Mutating a nanobody against a putative inner membrane or exported protein

The target was a putative inner membrane or exported protein from Gammaproteobacteria.

Target sequence: MSMTADKLAGLLESKGMTIFTRVKHSDSAKKVGVELRPTELIIFGNPKVGSPLMACNQSVAIDLPQKALIMEDDQGEVWLVYNSPSYLAARHHIEGCDKVLSKVEGALANFAKGATQ

Starting nanobody, numbered sequentially along the chain: QVQLQESGGGLVQPGGSLRLSCAASGRISSDYAVSWFRQAPGKEREFVAVASWGGGRTFYADSVQGRFTVSRDDAKNTVYLQMNSLKPEDTAVYYCAIVLPGIVLIRVGYWGQGTQVTVSA

Modelled complex:
């Protein structure tokens, strides 16, 4: 679990992304007496990627910076989860901006591939 | 669990056409989307297209706009990437991925082999 999260964090930094925070949800849950399988969210971004997307529709900023969730299911399998840019575009009524959206799609897929191999 | 299998690649001359298939082995929701990616030797994986039939936006990379089209056949649980007017620059291994309502989920250690497309005279 932590190996995948650390690997993703390293890949993000190597590609010029800023890691704003790592939210260890399962650690926080333990402090209030709730058992939660390993769950960590990495919040990351780069103005060169996020600003063009916000220029497409400012409201997308509520879903930025981008984030990736690393979690362990009840079978012990590890998953990497991220918000789909296709669905973010629909949620925020972004029409056009296909070039920006395509770049975000590719970047997230590459980070996910590198972290889950 | 839903597994995806890419197929339909091959060798084709410039200007030719191919249709890639992305077959699912399991039940998927009618509100899914499918993304296509490709990776040429020595390059990072790049986005090709996403088609959504349930609440996401459908769009294509600039490099393939107007030449590639995504469609689906629900009876066969299969999504297609129709590639027309192929160029040598389209040479790559092609991969598909399912987008489930709002999110992409990737299980560590489970990546498909993709299907090779080669465009050369």
């Amino acid at each position: 679990m932590s190996m995948t999260a650390d690997k993703l964090a390293g890949l993000l930094e190597s590609k010029g992304m800023t890691i704003f925070t790592r939210v260890k949800h399962s650690d926080s849950a333990k402090k209030v007496g709730v058992e939660l399988r390993p769950t960590e969210l990495i919040i990351f971004g780069n103005p060169k990627v996020g600003s063009p997307l916000m220029a497409c529709n400012q409201s997308v900023a509520i879903d930025l910076p981008q984030k990736a969730l690393i979690m362990e299911d009840d079978q012990g399998e590890v998953w990497l989860v991220y918000n789909s840019p296709s669905y973010l575009a629909a949620r925020h009524h972004i029409e056009g901006c296909d070039k920006v959206l395509s770049k975000v799609e590719g970047a997230l897929a590459n980070f996910a591939k590198g972290a889950t191999q | 669990q839903v597994q995806l299998q890419e197929s339909g690649g091959g060798l084709v001359q410039p200007g030719g056409s191919l249709r890639l298939s992305c077959a699912a082995s399991g039940r998927i929701s009618s509100d899914y989307a499918v993304s296509w990616f490709r990776q040429a030797p020595g390059k990072e994986r790049e986005f090709v297209a996403v088609a959504s039939w349930g609440g996401g936006r459908t769009f294509y990379a600039d490099s393939v706009q107007g030449r590639f089209t995504v469609s689906r056949d629900d009876a066969k649980n299969t999504v297609y990437l129709q590639m027309n007017s192929l160029k040598p620059e389209d040479t790559a291994v092609y991969y598909c991925a399912i987008v489930l309502p709002g999110i992409v989920l990737i299980r560590v250690g489970y990546w498909g082999q993709g299907t090779q497309v080669t465009v050369s005279a």

Every structure and every verdict on binding here came from prediction, and none from measurement.

1. We began with Ile106→Met and Gly109→Asp in CDR3. Ile106 had a backbone hydrogen bond to the target's Leu80 and rested against Thr116, while Gly109 bonded to the Thr116 backbone. The predicted effect on binding was severely detrimental, so the starting sequence remained our working design. The complex could not be modelled reliably, and we could not tell which mutation was responsible.

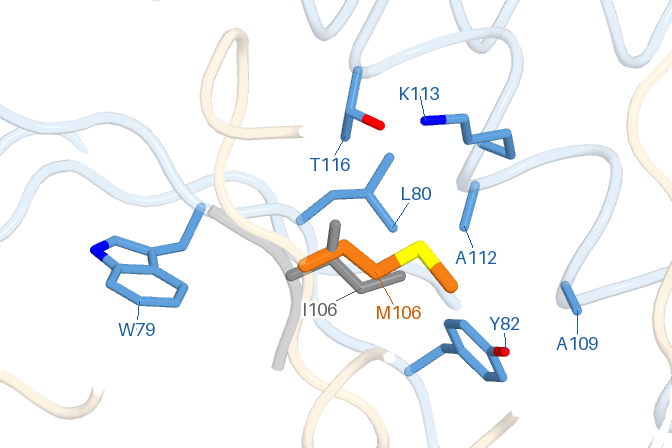
Ile106→Met near the target's Leu80, Ala112 and Thr116, with the old side chain gray, the new one orange and target residues blue. Throughout, dashed lines are the polar contacts of just the one model drawn; the description keeps to bonds found in a majority of the models.

2. The next candidate carried Ala33→Leu, at a CDR1 position that only grazed the target's Tyr87. In its presence, predicted binding appeared greatly diminished. No convincing binding arrangement emerged, perhaps because leucine needed more room than this position offered.

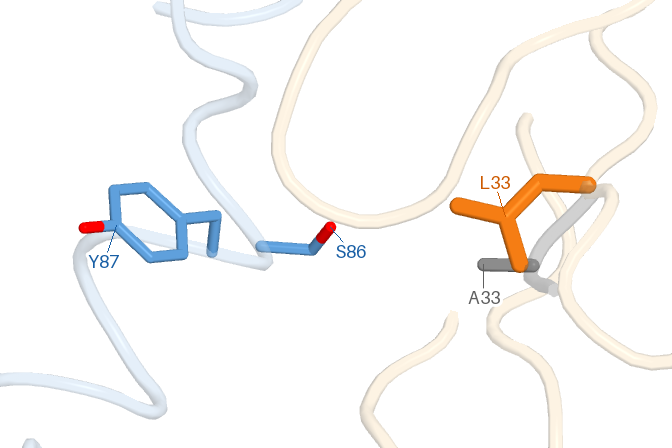
Ala33→Leu beside the target's Ser86 and Tyr87.

3. In CDR3 we paired Pro101→Gly with Ile106→Glu. Pro101 brushed the target's Tyr87, and Ile106 met Leu80 and Thr116. When these were introduced, predicted binding was greatly improved, and this became the working design. Glu106 kept the backbone bond to Leu80, Gly101 made no lasting contact, and the binder's Val99 and Val108 reached the target's Ser84 and Thr4, respectively. Glycine may have let the loop settle better, but neither mutation could be credited alone.

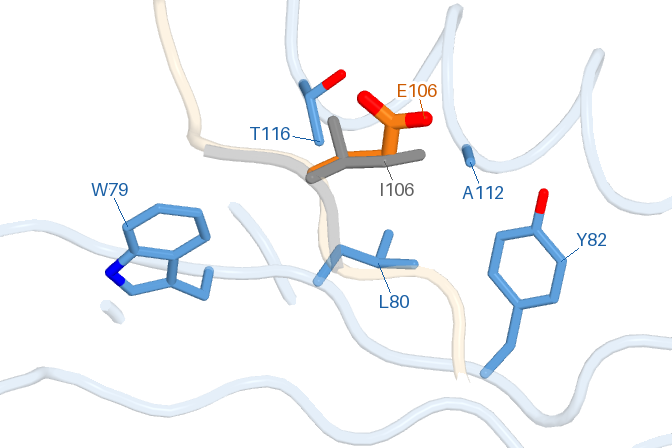
Ile106→Glu near the target's Leu80, Ala112 and Thr116.

4. Then came Tyr32→Asp in CDR1, Gly55→Leu in CDR2 and Val108→Ser in CDR3. Tyr32 had no consistent contact, and Gly55 skimmed the target's Tyr87 and Ala90. Val108 touched Thr4, Val78 and Thr116, with a backbone bond to Val78. In the model, the trio appeared to leave the binder better at binding, and we carried it forward. Ser108 gave up nearly all those contacts and Gly109 lost its bond, while Glu106 gained the target's Ala112 and a hydrogen bond to the Lys113 backbone. That shift may have helped, though its source was unresolved.

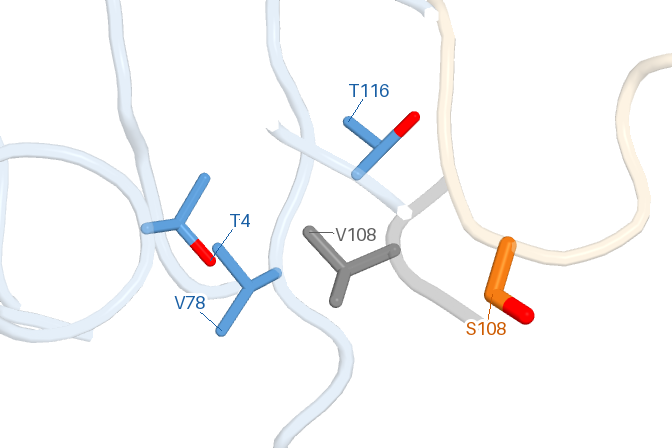
Val108→Ser with the target's Thr4, Val78 and Thr116.

5. Ile103→Met changed a CDR3 residue lying against Val81 on a target strand. Its computed effect on binding was detrimental. Methionine still reached Val81, but the binder's Glu106 and Trp111 lost their contacts with the target's Lys113. The local contacts offered no clear explanation.

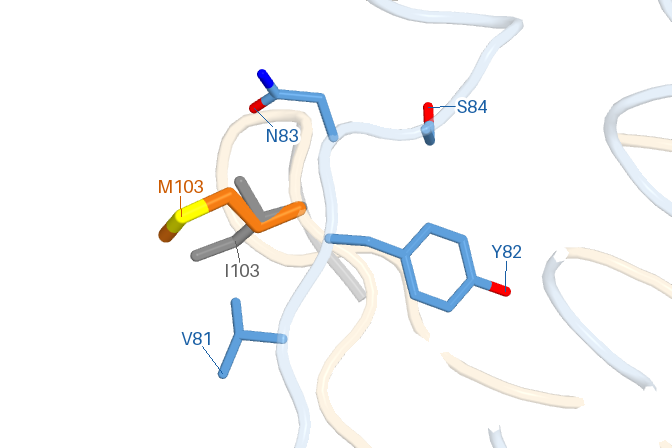
Ile103→Met beside the target's Val81 and Tyr82.

6. In CDR2 we combined Ser52→Tyr and Gly56→Ala. Both original residues lightly touched the target's Ser86, and Gly56 also approached Tyr87 and Ala90. With the pair present, modelled binding appeared sharply diminished. Tyr52 hydrogen-bonded to the target's Ser84 and leaned on Ser86 and Tyr87, but the binder's Arg57 lost its backbone bonds to Ser86. Added bulk probably pushed the loop away from that helix.

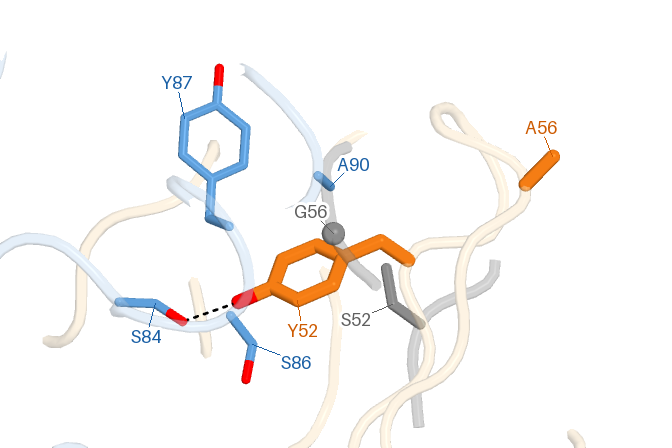
Ser52→Tyr and Gly56→Ala near the target's Ser84, Ser86, Tyr87 and Ala90.

7. Val99→His and Leu105→Ile both fell in CDR3, where Val99 now only grazed the target's Ser84 and Leu105 lay across Trp79 and Val81. When they entered the working design, predicted binding was weakened. His99 hydrogen-bonded to Ser84 and Ile105 kept both partners, yet Glu106 lost its bond to the target's Lys113 and Trp111 slipped off that residue. A small shift of the loop may have outweighed the new bond.

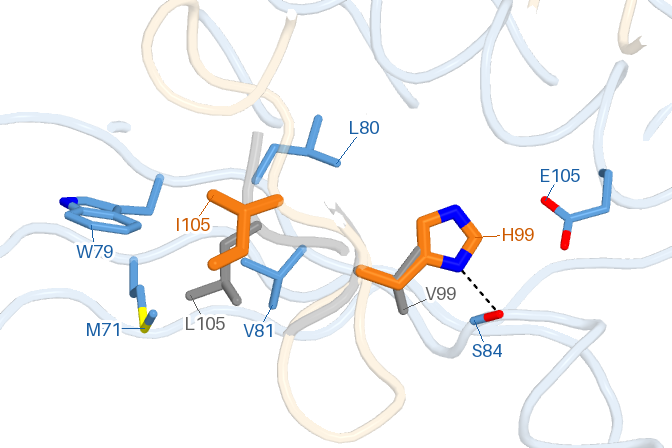
Leu105→Ile and Val99→His with the target's Trp79, Val81 and Ser84.

8. We next tried Phe59→Gln in CDR2 with Val104→Tyr in CDR3. The Phe59 ring sat among the target's Ser86, Asp98, Leu101 and Glu105, and Val104 met Tyr82 through backbone and side chain. In the model, these appeared to leave the binder much worse at binding. Gln59 kept only Leu101 and bonded to Ser102, Tyr104 added a bond to the target's Glu105, and Arg57 lost its hold on Ser86. The new polar contacts apparently could not make up for those losses.

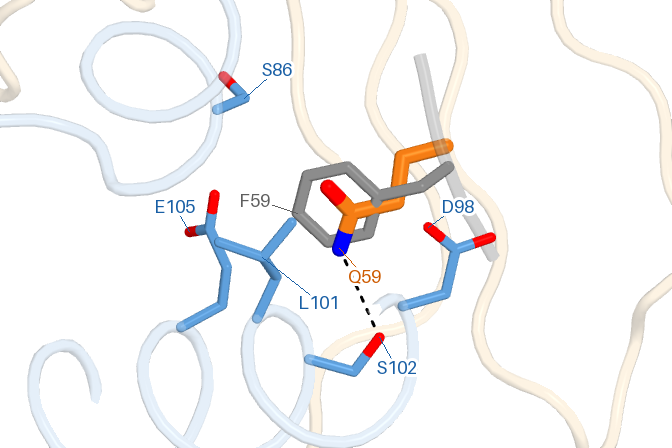
Phe59→Gln among the target's Ser86, Asp98, Leu101, Ser102 and Glu105.

9. This candidate joined Val50→Leu in CDR2 to Ile103→Lys and Arg107→Gln in CDR3. The old residues touched the target's Ser86, Val81 and Trp79, respectively. The predicted effect was strongly detrimental. Each replacement kept its partner, and Gln107 even bonded to the target's Glu77, but Arg57 again lost its Ser86 bonds. Crowding by the larger Leu50 was plausible, though not tested alone.

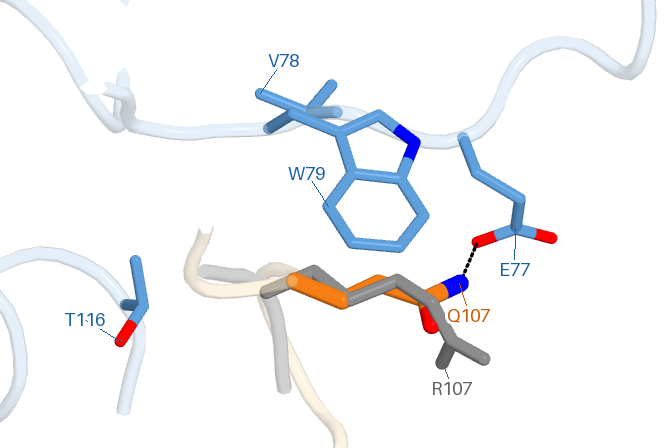
Arg107→Gln near the target's Glu77 and Trp79.

10. Gly102→Arg, Leu105→Met and Arg107→Ile all altered CDR3. Gly102 bonded backbone to backbone with the target's Ser84, Leu105 covered Trp79 and Val81, and Arg107 lay against Trp79. In their presence, computed binding appeared drastically diminished, and the binder's placement became uncertain. Glycine allows backbone shapes that arginine resists, so position 102 was a suspect, but any of the three could have contributed.

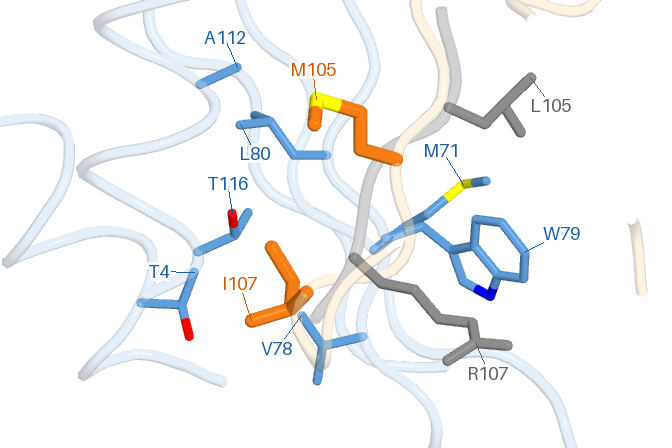
Arg107→Ile and Leu105→Met near the target's Met71, Val78, Trp79 and Leu80.

11. Val50→Asp replaced the small nonpolar CDR2 side chain resting on the target's Ser86. When it was introduced, predicted binding was greatly weakened. Asp50 sat close to the target's Glu105, and Arg57 lost its bonds to Ser86. Repulsion between the two carboxylates, along with the lost packing, was the likely cause.

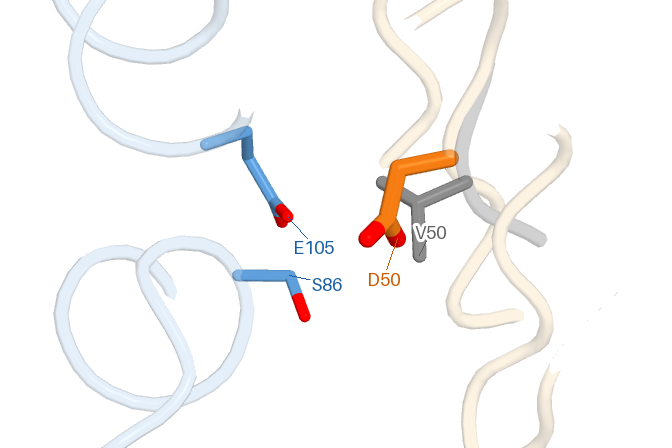
Val50→Asp with the target's Ser86 and Glu105.

12. We then combined Ser52→Asn and Phe59→Glu in CDR2 with Leu105→Asn in CDR3. Ser52 brushed the target's Ser86, Phe59 lay by Ser86, Asp98, Leu101 and Glu105, and Leu105 covered Trp79 and Val81. In the model, the set appeared to leave the binder far worse at binding, with no trustworthy complex. Removing two hydrophobic side chains and placing an acid near the target's acids could both have hurt.

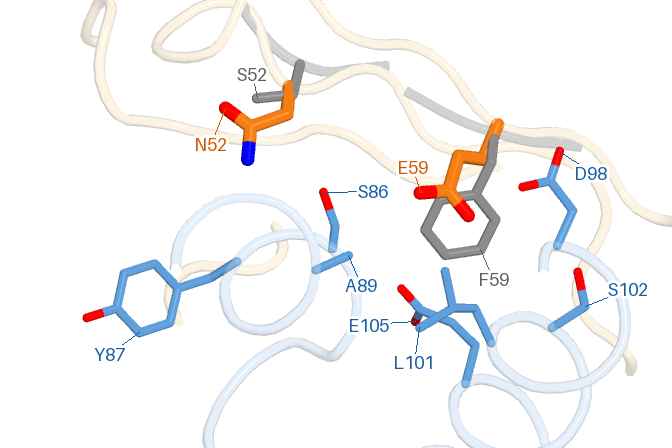
Phe59→Glu and Ser52→Asn, overlaid on the earlier design's pose, near the target's Ser86, Asp98, Leu101 and Glu105.

13. Glu106→Met changed the CDR3 residue that bonded to the backbones of the target's Leu80 and Lys113 and touched Ala112. Its predicted effect on binding was favorable, making this the working design. Met106 kept the Leu80 bond and nestled against Ala112 and Lys113. A long, uncharged chain probably suited this helix face, whose lysine offers a nonpolar stem. That cast suspicion on Asp109 in the first candidate, although the surrounding sequence had since changed.

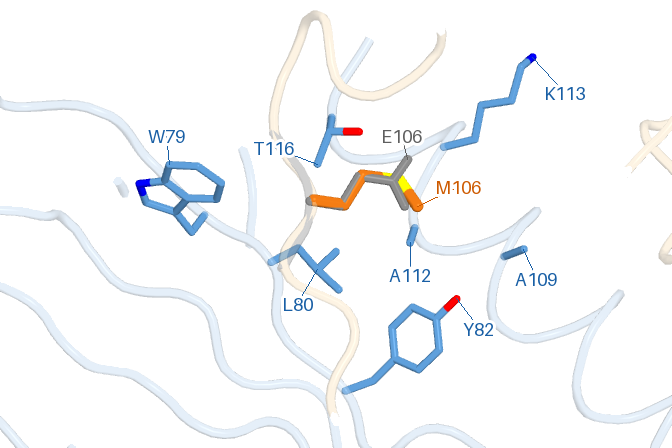
Glu106→Met near the target's Leu80, Ala112 and Lys113.

14. Next were Arg57→Lys in CDR2 and Val99→Thr in CDR3. Arg57 bonded through its backbone to the target's Ser86, touched Ala89 and Ala90, hydrogen-bonded to the Ile94 and Gly96 backbones, and formed a salt bridge with Asp98. Val99 skimmed Ser84. With both present, predicted binding appeared unaffected, and we kept the working design. Lys57 preserved the Ser86 bonds and salt bridge while bonding to the target's Glu95 backbone, and Thr99 touched Ser84. A long, positive side chain seemed sufficient at 57.

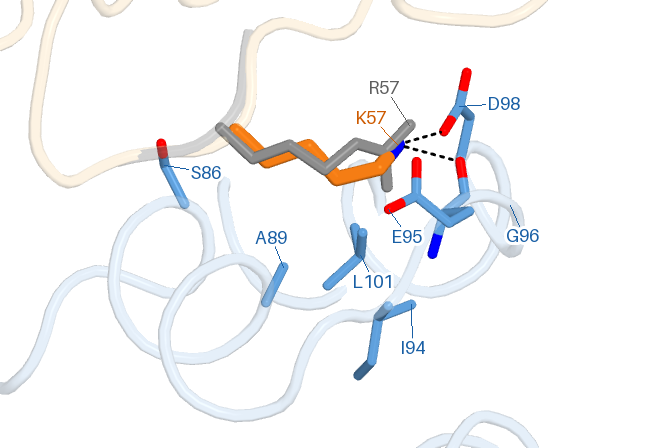
Arg57→Lys among the target's Ser86, Ala89, Glu95 and Asp98.

15. Phe59→Asn exchanged the CDR2 ring that contacted the target's Ser86, Asp98, Leu101 and Glu105. When it was introduced alone, modelled binding was severely weakened. Asn59 reached only Asp98, and Arg57 lost its bonds to Ser86 and Gly96. The ring probably both filled this site and steadied the loop, consistent with the glutamine and glutamate candidates.

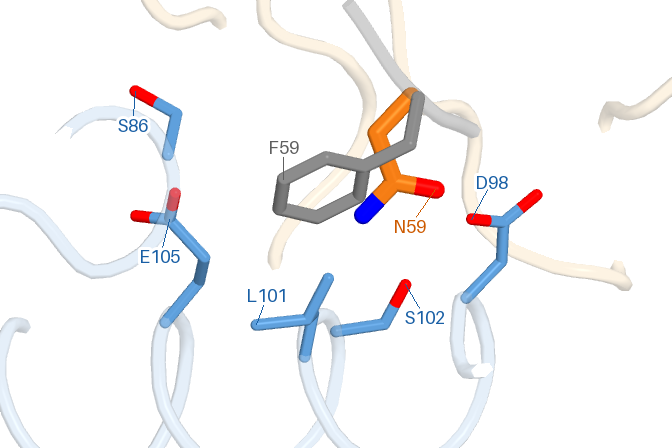
Phe59→Asn near the target's Ser86, Asp98, Leu101 and Glu105.

16. We grouped Leu55→Gly in CDR2 with Val99→Ser and Ile103→Met in CDR3. Leu55 grazed the target's Tyr87 and Ala90, Val99 grazed Ser84, and Ile103 touched Val81 and now Tyr82. In the model, these appeared to leave the binder no better or worse at binding, and they were not retained. The light contacts persisted, and Met103 kept only Val81. Its earlier cost may have depended on context or been offset here, perhaps by Gly102's added bond to the target's Ser84.

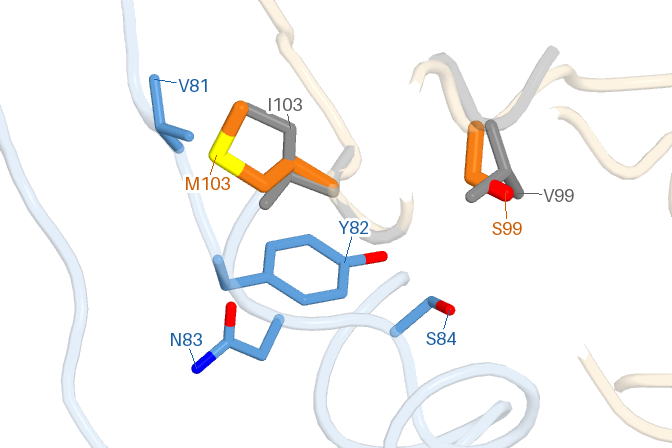
Ile103→Met and Val99→Ser near the target's Val81, Tyr82 and Ser84.

17. Met106→Ile and Ser108→Pro both lay in CDR3. Met106 met the target's Leu80, Ala112 and Lys113, while Ser108 only brushed Thr116. The computed effect was detrimental. Both new residues touched Thr116, and Ile106 kept Leu80 and Ala112 but lost Lys113. Isoleucine's shorter reach or proline's rigidity could have been responsible.

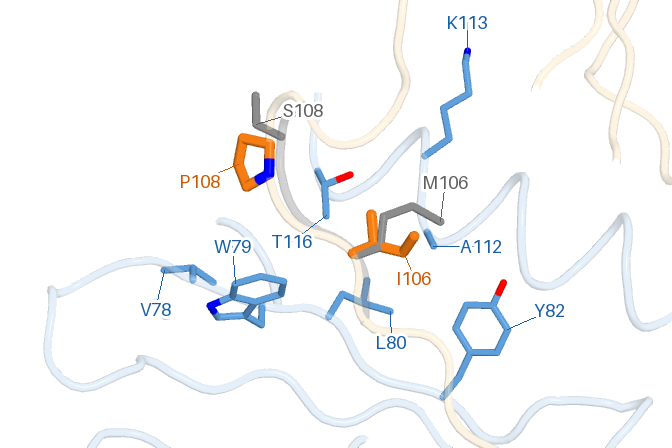
Met106→Ile and Ser108→Pro near the target's Leu80, Ala112, Lys113 and Thr116.

18. Met106→Asp altered that same CDR3 contact with the target's Ala112 and Lys113. In its presence, predicted binding appeared diminished. Asp106 retained the Leu80 bond and Ala112, but both it and the binder's Trp111 lost contact with Lys113. Aspartate was probably too short to reach as glutamate and methionine had.

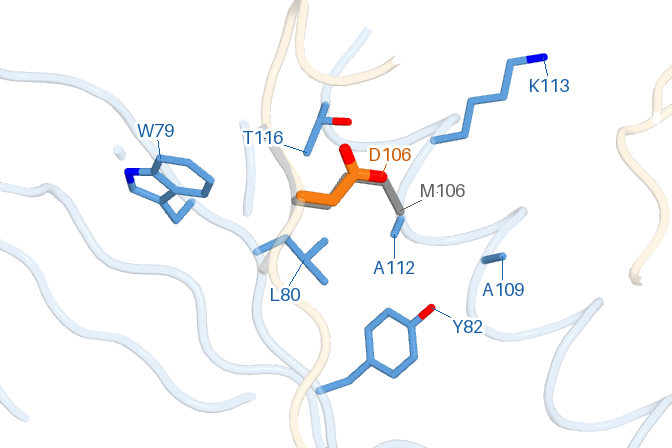
Met106→Asp beside the target's Leu80, Ala112 and Lys113.

19. Ser52→Tyr was tested alone, replacing the CDR2 serine that skimmed the target's Ser86. When it entered the working design, predicted binding was greatly weakened. Tyrosine again engaged the target's Ser84, Ser86 and Tyr87, while Val50 and the Arg57 backbone lost Ser86. The ring thus seemed enough to dislodge the loop without Ala56.

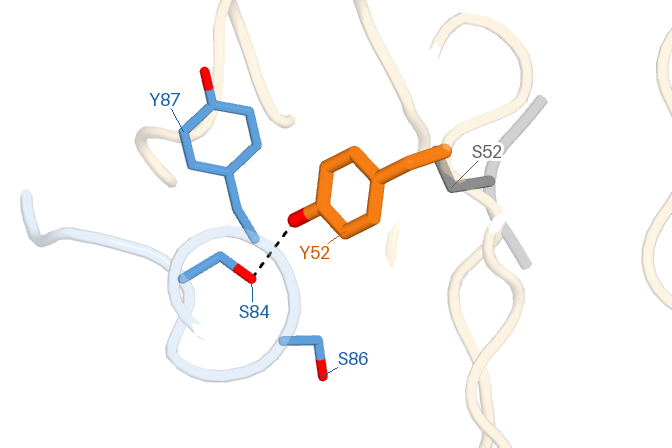
Ser52→Tyr with the target's Ser84, Ser86 and Tyr87.

The best design overall was candidate 13, carrying Tyr32→Asp, Gly55→Leu, Pro101→Gly, Ile106→Met and Val108→Ser. It had a confidently modelled interface and was predicted to bind far better than the start.

Final sequence: QVQLQESGGGLVQPGGSLRLSCAASGRISSDDAVSWFRQAPGKEREFVAVASWGLGRTFYADSVQGRFTVSRDDAKNTVYLQMNSLKPEDTAVYYCAIVLGGIVLMRSGYWGQGTQVTVSA

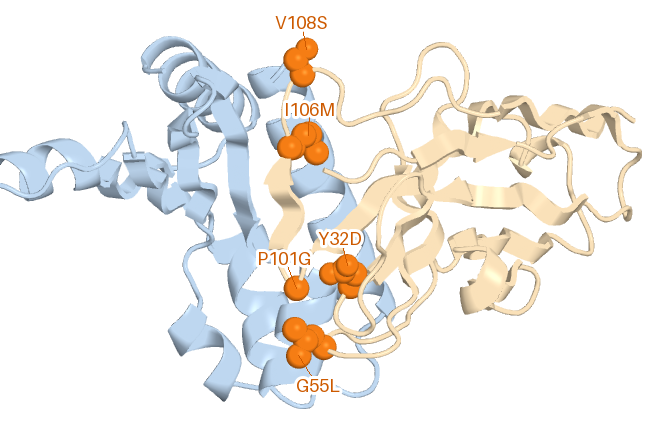
The final complex, with the target pale blue, the binder pale orange and side chains differing from the start as orange spheres.

So what did this target want? The predictions favored a CDR3 whose backbone paired with the target's Leu80, Tyr82 and Ser84 through binder positions 106, 104 and 102. The best design kept glycine at 101 and 102 and hydrophobic residues at 103 to 105, against the target's Trp79, Val81 and Tyr82. Position 106 did best with a long, nonpolar methionine reaching Ala112 and Lys113. Framework residues Phe37, Arg45, Phe47 and Trp111 covered the same target helix, and Asp62 formed a salt bridge with its Lys99.

In CDR2, the predictions favored a small nonpolar residue at 50, a small one at 52, a long positive one at 57 facing the target's Asp98, and phenylalanine at 59. They disfavored bulk at 33 or 52, an acid at 50, polar replacements at 59 and a short acid at 106. Above all, they favored preserving the backbone bonds from binder position 57 to the target's Ser86: every candidate seen to lose them was predicted to bind far worse, whatever new contacts it gained.